The target is a PucR family transcriptional regulator from Bacillus, possibly a single domain of it.

Target sequence: MVKGDMGIVLMEETGSWSKMSGRLLSFLKQLQMLVSIQANHTISFGVSLTSCRTTHLSEGYSEALEALQAGHLSSQAEYIQFYQAKDVPDLLKLIPRKDLVTFHQMHLHPVYEADQNLLHTLSVYLETHCHISETAKRLSIHRNTVIYRLEKCEELLRISLKDPEATLRLRLALRIQMLLSPHPD

Starting minibinder: MSPPPRLFVIPISIKPMDDDPDDEEEREVEREERRAIHRLVHRFIREFGRALRRGDEDSEEDLLELLKEELRDLRRFVEALRRRRRRRRRR

Folding the sequences together gives this model.
């Protein structure tokens, strides 16, 4: 339910989203400036990510309202907030914490507990799309050391790093570790 | 018969830059002003969408200049309304 001091504007879709979104953002910024200067009011906008047919306006409205509310939490006096599609971390947050911990323990814990150098090497290896030479470069170590560490990871986890399903599970477990870790500050 | 157009949904929140007035009559004037701003912004975003479909950048600049004048007119109207209400209270 829209609150009394909020309004809704419907704008017809035109052309490609990339061209439209840039032009729309520029226009809305100029609206903000004009309303501020000429009417001494702040104005903020939420914008749906995609267009919808009139039969699905309630869904488009929910997207756009979520964007407006997210911008409100940003502590900016006025804003223009586009709806952001959920990314992998957003999906993982829907899973109960106990299940996230269990997944991490099942798939990464033996390396996590054994040696931080093994864990770090594995993480960089997966980030570099499994490239040993680039991993060695980023870690400033010899490629033979990377190979040795990855072989130890395979031994501890009882997997092959050549198996794409194993590396998928490890990439998920590492992402879960990031979600479970306290903020570094 | 062509299908109806697809639409983007743009909710808008408008707030005064000054603190809310304590006086209910001034609050009412503020609400009227916000509603008028909502109507103007609604109209001009729709006209922008039409100009965008035409690929007409000159119309966009014209819209912003017209909006500026409409907001100035609104400001003058609101000031006149406040002046009349102050005179009635004193008399």
């Amino acid at each position: 339910m829209v609150k009394g001091d909020m309004g809704i504007v419907l704008m017809e879709e035109t052309g490609s989203w990339s061209k439209m979104s840039g032009r729309l953002l520029s226009f809305l910024k100029q609206l903000q400036m004009l309303v501020s200067i000429q009417a001494n009011h702040t104005i903020s906008f939420g914008v749906s990510l995609t267009s919808c047919r009139t039969t699905h306006l309630s869904e488009g409205y929910s997207e756009a309202l979520e964007a407006l509310q997210a911008g409100h939490l940003s502590s900016q006096a006025e804003y223009i907030q586009f709806y952001q599609a959920k990314d992998v971390p957003d999906l993982l947050k829907l899973i109960p914490r106990k299940d996230l911990v269990t997944f991490h323990q099942m798939h990464l814990h033996p390396v996590y507990e054994a040696d931080q150098n093994l864990l770090h090497t594995l993480s960089v290896y997966l980030e570099t799309h499994c490239h040993i030479s680039e991993t060695a470069k980023r870690l400033s170590i010899h490629r033979n050391t990377v190979i040795y560490r990855l072989e130890k990871c395979e031994e501890l986890l009882r997997i092959s790093l050549k198996d794409p399903e194993a590396t998928l599970r490890l990439r998920l477990a590492l992402r879960i570790q990031m979600l479970l870790s306290p903020h570094p500050d | 018969m062509s299908p109806p157009p697809r639409l983007f949904v743009i909710p808008i929140s408008i707030k005064p830059m000054d603190d809310d007035p304590d006086d209910e009559e001034e609050r009412e004037v503020e609400r009227e002003e916000r509603r008028a701003i909502h109507r103007l912004v609604h109209r001009f975003i729709r006209e922008f969408g039409r100009a965008l479909r035409r690929g007409d950048e000159d119309s966009e600049e014209d819209l912003l200049e017209l909006l500026k004048e409409e907001l100035r007119d609104l400001r003058r109207f609101v000031e006149a309304l406040r002046r009349r209400r102050r005179r009635r209270r004193r008399r």

All structures and outcomes here are computed predictions, and none has been tested experimentally.

The starting binder is the first reference, and the first variant edits it with R6V and E57K. Binder R6 forms a salt bridge with the target's E13 and hydrogen bonds with its S51, while binder E57 only grazes the target's R23. Predicted affinity is essentially unchanged, and neither edit is kept. The valine gives up the arginine's bonds, and the lysine remains peripheral. Those bonds may be dispensable, or their loss may be offset by removing a positive charge near the target's R53.

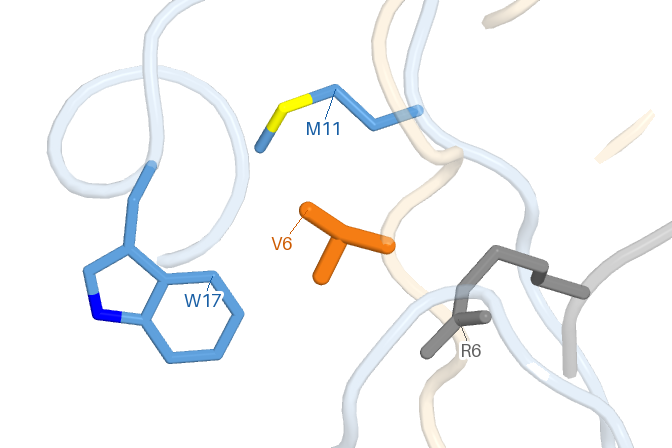
R6V near target M11 and W17, with the old binder overlaid on the new pose, the old side chain in gray, the new one in orange and target residues in blue. Here and below, any dashes link polar atoms that lie close in one sampled model; the description keeps to bonds found in a majority of the models.

S13Y and P16T alter the binder's strand, where S13 touches the target's L68 and P16 rests against its H41. The modelled interaction is about as strong as before, so the reference stands. The tyrosine reaches the target's G4, D5 and M6, and the threonine hydrogen bonds to its H41, but binder E30 loses its own bond to that histidine. Gains and losses may simply cancel.

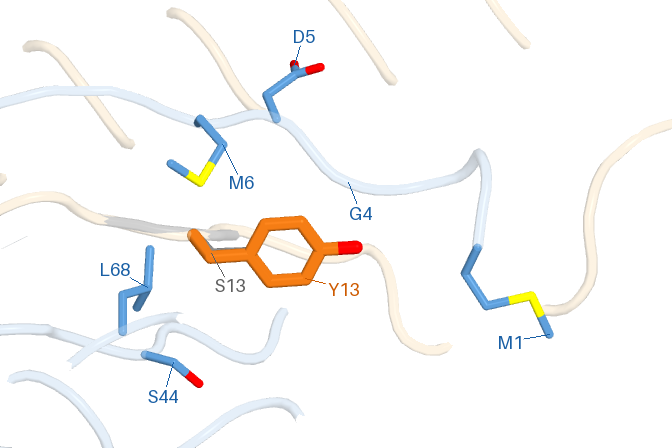
S13Y with target G4, D5, M6, S44 and L68.

The next variant introduces F8K and M17K. Binder F8 lies against the target's E13, W17, M20, T50 and S51, and binder M17 against its S36, N40, H41 and T42. By the model, this variant is more likely to bind, and it becomes the reference. Binder K8 hydrogen bonds to the target's S51 and to the backbone of its S48 and L49, while binder K17 keeps the methionine's contacts and adds a hydrogen bond to target S36. Lysine probably suits these partly polar sites because its hydrocarbon stem can pack while its amine reaches oxygen atoms. The contributions of the two edits cannot be separated.

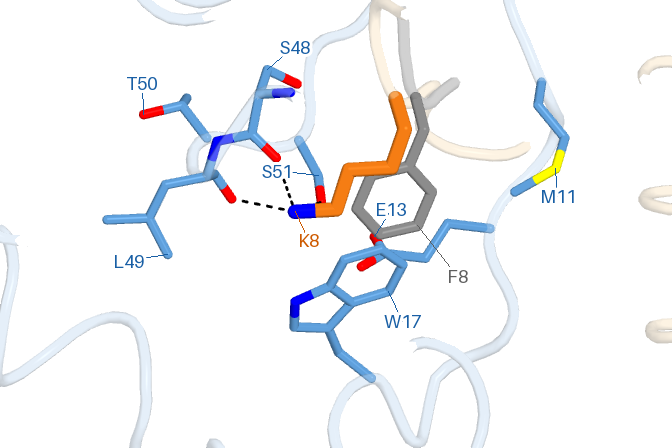
F8K with target E13, W17, S48, L49 and S51.

V9N replaces a binder valine that contacts the target's L10, G60, Y61 and A64, and F44I replaces a phenylalanine that skims its F27. The pair is predicted to leave the stability of the complex much as it was, and is not adopted. The asparagine preserves the strand pairing and trades contact with target A64 for a hydrogen bond to the backbone of target E59. The isoleucine settles against target F27, so small gains may balance the lost packing.

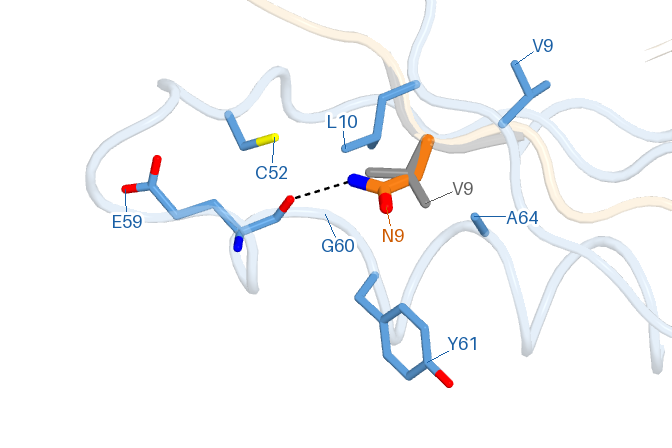
V9N with target L10, E59, G60, Y61 and A64.

F44L and F48L both change the binder's first helix. Its F44 has only marginal contact with the target's F27, whereas its F48 meets the target's M11, R23, L24 and F27. Predicted affinity hardly moves, and the reference is retained. Binder L44 is still marginal, and binder L48 holds on to target L24 and F27, suggesting that a smaller hydrophobic side chain covers the essential part of this patch.

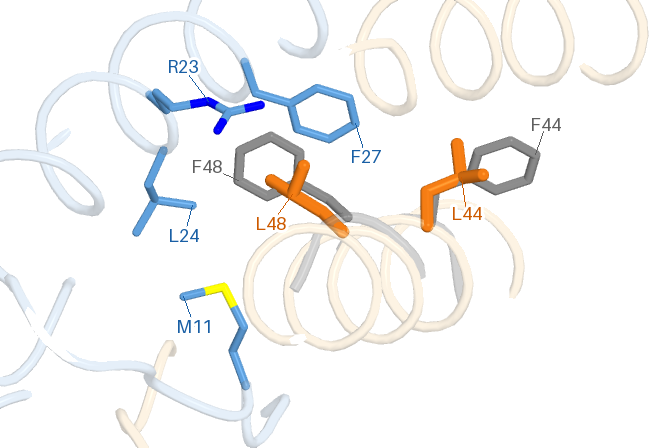
F48L and F44L with target M11, R23, L24 and F27.

Another variant combines I14K and E30S. Binder I14 sits against the target's H41 and I43, and binder E30 hydrogen bonds to the same histidine. The modelled interaction gets weaker, and both edits are discarded. The lysine bonds to the backbone of target G4 and D5 but leaves target H41, which the short serine scarcely reaches. Loosening both holds on the histidine, or bringing a charge near target I43, could explain the decline.

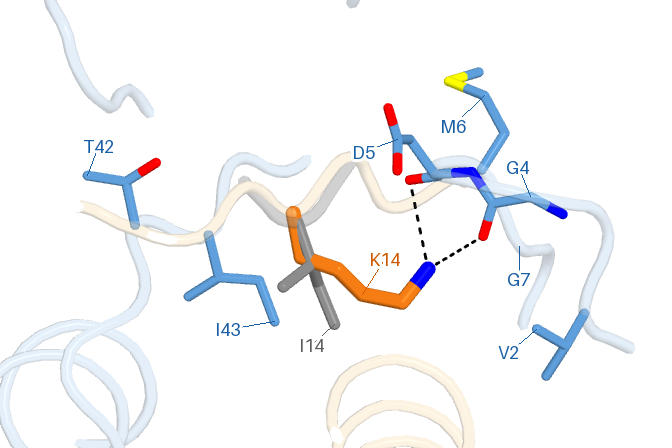
I14K with target G4, D5 and I43.

I45Y and L64I involve both binder helices. Binder I45 nestles among the target's V9, M11, L28, L31 and F45, and binder L64 lies along its F27, Q30 and L34. The combination is predicted to destabilize the complex greatly and is dropped. The tyrosine shifts toward target L24 and F27, losing target L28, L31 and F45, while the isoleucine loses target L34. A large ring with a polar hydroxyl may fit this hydrophobic pocket poorly, although either edit could contribute.

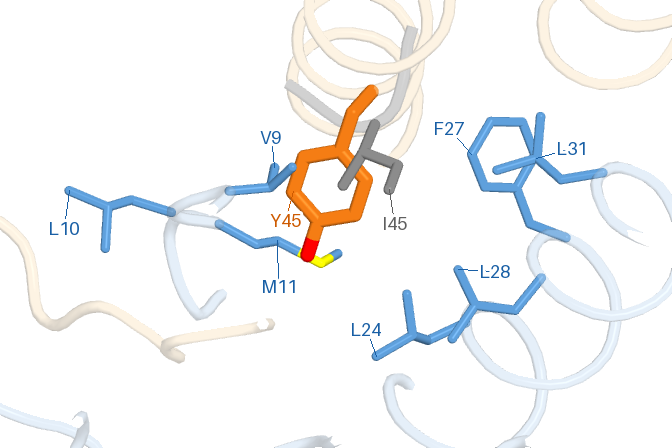
I45Y with target V9, M11, L24, F27, L28 and L31.

I45Y is then paired with K17R, so the same pocket isoleucine is replaced along with the lysine that bonds to the target's S36 and N40. Predicted affinity is far lower than for the reference, which stays in place. The arginine keeps those bonds and adds a salt bridge to target E78, but the tyrosine again misses target L31 and F45, and binder I10 again loses target M11. Although never tested alone, I45Y is the likeliest cause of both large declines.

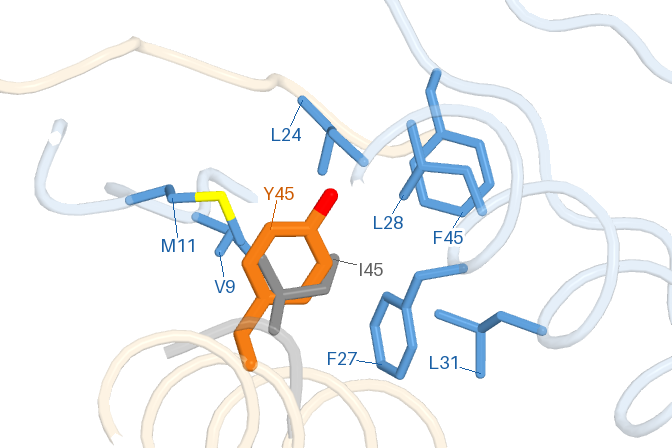
I45Y with target V9, M11, F27, L28, L31 and F45.

P4T and G49I change positions with little contact: binder P4 has no consistent partner, and binder G49 just brushes the target's M11 and E12. The model makes this variant less likely to bind, and it is set aside. The threonine remains peripheral. The isoleucine presses against target M11, while binder I10 loses target L24 and binder I12 loses target V9. Added bulk in the helix may disturb the neighbouring strand's packing, though the edits are not isolated.

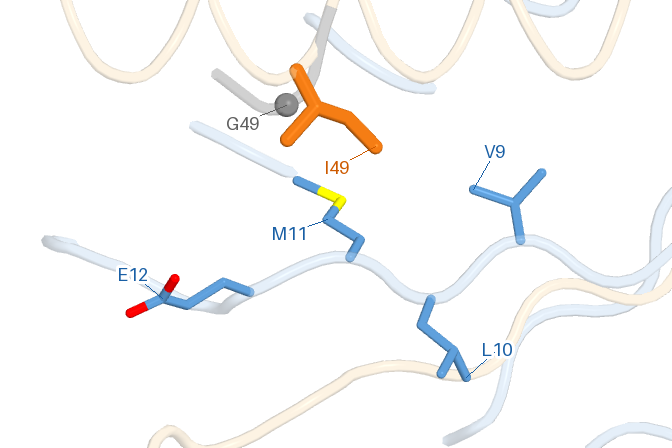
G49I with target V9, L10, M11 and E12.

K15T and R53I each remove a positive charge from the binder. Its K15 pairs through the backbone with the target's T42, and its R53 forms a salt bridge with the target's E12. The modelled interaction neither strengthens nor weakens appreciably, so neither edit goes forward. Threonine maintains the backbone bonds, and isoleucine lies against target E12, E13 and T14, perhaps making up for the lost salt bridge.

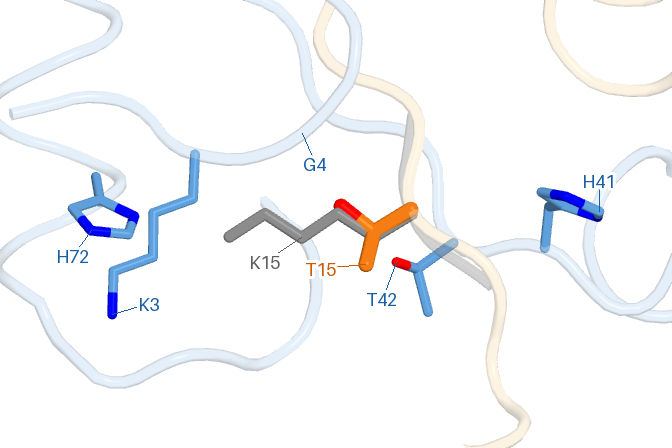
K15T with target H41 and T42.

R6L and E33L put leucines in place of binder R6, which contacts the target's E13 and S51, and binder E33, which leans on its H41. Predicted affinity stays level, and the reference is unchanged. Binder L6 keeps the backbone bond to target E13 and touches target S51 and R53, while binder L33 still meets the histidine. As with R6V, the arginine's charge appears unnecessary.

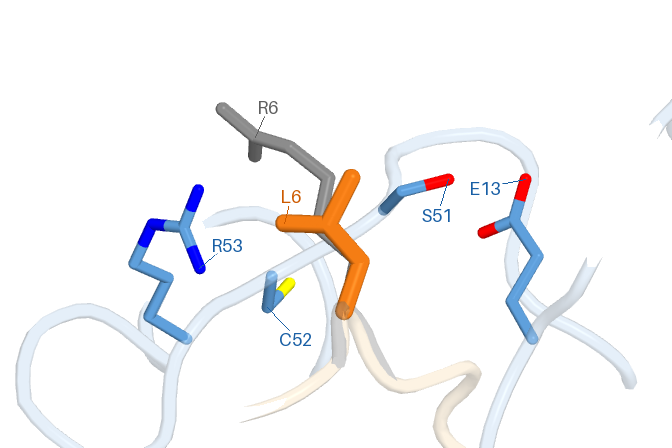
R6L with target E13, S51 and R53.

The following variant carries I10V and L71Y. Binder I10 reaches from the strand to the target's M11, L24, F45 and V47, and binder L71 contacts its L34, V35 and Q38. This design is much less likely to bind, by the model, and is not kept. The valine retains its backbone pairing but loses all that side-chain packing, which points to an underfilled hydrophobic core. The tyrosine keeps the leucine's partners, yet binder K68 and R72 lose their contacts with target Q38, so it may share responsibility.

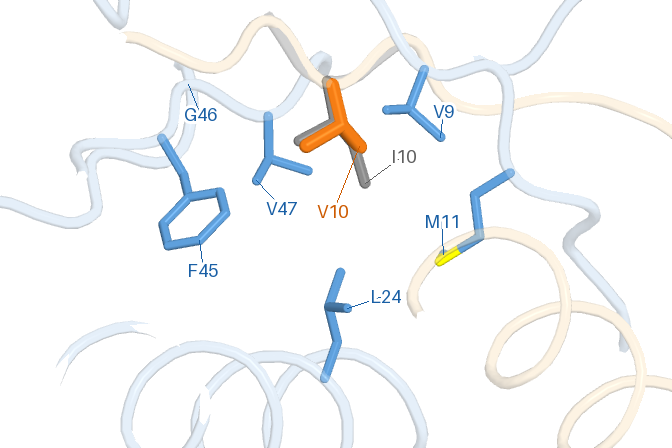
I10V with target V9, M11, L24, F45 and V47.

P11A and L52H replace a strand proline that touches the target's G46, A64, L65 and L68 and a helix leucine that touches its M20 and R23. Together they are predicted to stabilize the complex, and the variant becomes the reference. Alanine keeps the backbone bond to target G46 and the packing on target A64, L65 and L68, while histidine retains only target M20. The direct contacts do not explain the gain. Alanine may let the strand adopt a more regular shape than proline allows, but neither edit is tested alone.

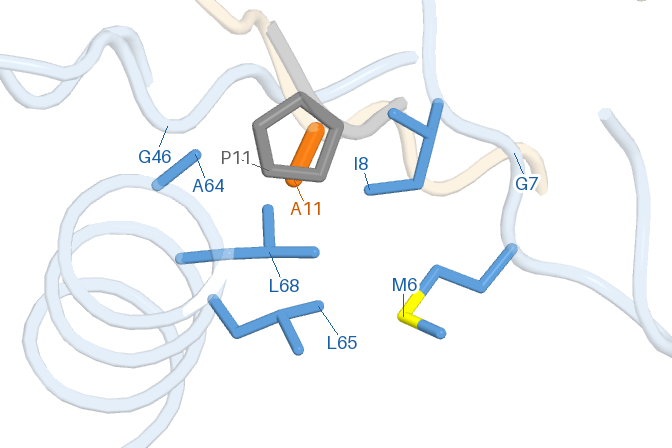
P11A with target G46, A64, L65 and L68.

E33N and V41T alter the binder's first helix, where E33 meets the target's H41 and V41 meets its L31 and I43. There is no appreciable shift in predicted affinity, and the edits are left behind. The asparagine largely withdraws from the histidine. The threonine keeps the valine's contacts and also touches target F45, probably tolerated because the two side chains are so similar in shape.

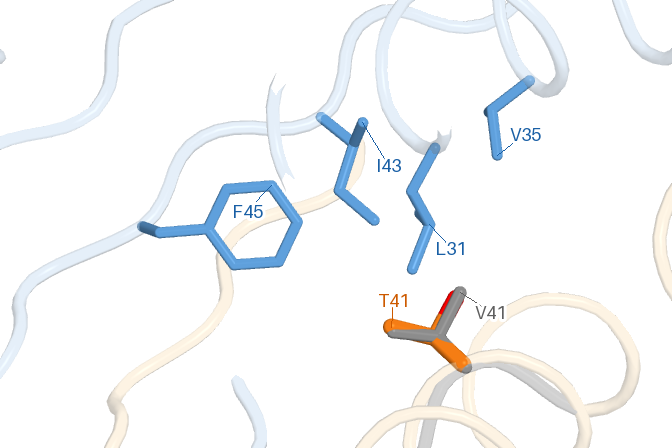
V41T with target L31, I43 and F45.

In the variant with P4K and H42M, the edits replace a binder proline whose backbone bonds to the target's R53 and a histidine that contacts the target's G7, I8 and V9 and bonds to the backbone of that I8. The modelled interaction holds steady, as does the reference. Lysine preserves the backbone bond, and methionine lies against target V2 and V9, where hydrophobic contact may substitute for the histidine's hydrogen bond.

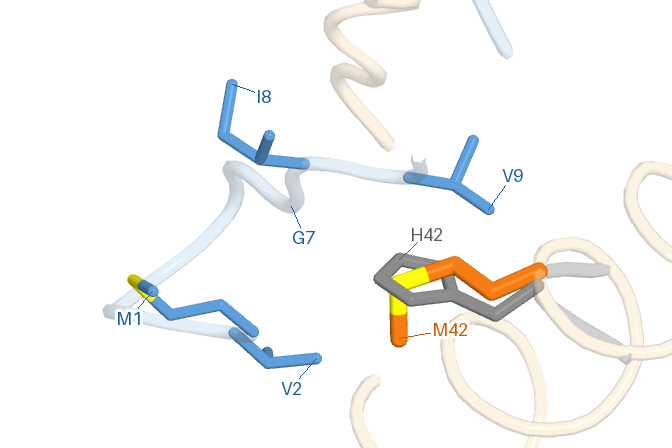
H42M with target V2, G7, I8 and V9.

H38T and E60Q come next. Binder H38 touches the target's V2 and M6 and bonds to the backbone of its D5, while binder E60 forms a salt bridge with its R23. The variant is about as likely to bind as the reference, by the model, and does not replace it. Threonine keeps only target V2, and glutamine lies against target F27. A new salt bridge between binder E57 and target K19 may offset the lost polar contacts.

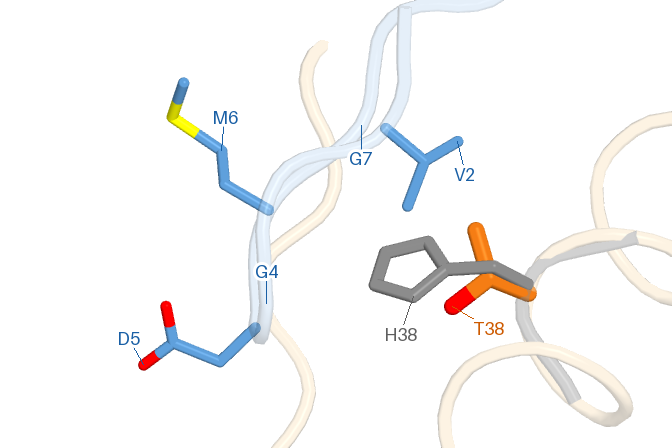
H38T with target V2, D5 and M6.

P5D and L7Y lie near the start of the binder's strand, where P5 touches the target's E12 and L7 contacts its L10, E12 and C52. Predicted affinity is much the same, and neither edit is carried forward. The aspartate makes little contact, while the tyrosine keeps the backbone pairing and extends to target M11 and T54. This end of the strand seems to accommodate a larger side chain without clear benefit.

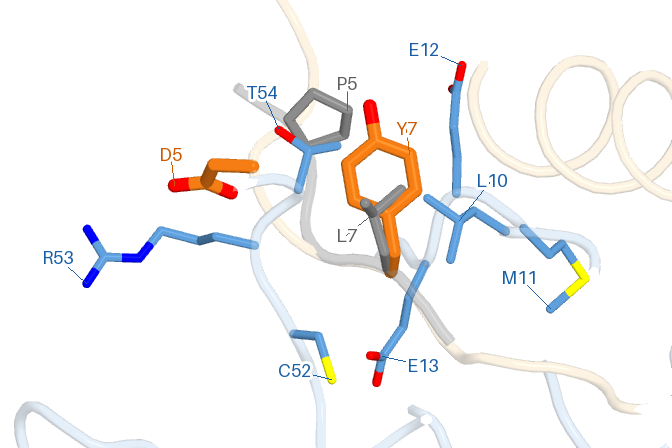
L7Y and P5D with target L10, M11, E12, C52 and T54.

The best design overall carries F8K, P11A, M17K and L52H. It has a confidently modelled interface and is predicted to be far more likely to bind than the starting binder.

Final minibinder: MSPPPRLKVIAISIKPKDDDPDDEEEREVEREERRAIHRLVHRFIREFGRAHRRGDEDSEEDLLELLKEELRDLRRFVEALRRRRRRRRRR

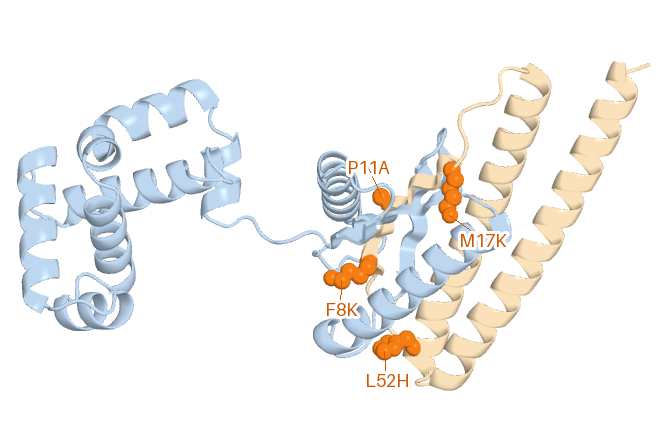
The final complex, with the target in pale blue, the binder in pale orange and side chains that differ from the start as orange spheres.

The predictions favor a binder whose strand, roughly residues 7 to 15, pairs with target strands on both sides, around target G7 to M11 and T42 to S48, while its helices cover the adjoining hydrophobic surface. Binder positions 10 and 45 appear central, with isoleucine favored at both to fill the space around the target's V9, M11, L24, L28, L31 and F45. Binder I12 adds to this core, and binder L64, L67 and L71 cover the target helix around L31 and L34. Along the binder's strand and the loop after it, the predictions favor lysines at 8 and 17, able both to pack and to donate hydrogen bonds, and alanine at 11, accompanied by histidine at helix position 52. Each of these is supported only as part of a pair.

Binder positions 6, 15, 33, 44 and 53 appear permissive, and 48 accepts leucine as well as phenylalanine. The clearest edit to avoid is tyrosine at binder position 45. With less certainty about the individual edits, the predictions also disfavor shortening binder I10, enlarging binder L71 or G49, and replacing binder I14 and E30 with residues that let go of the target's H41.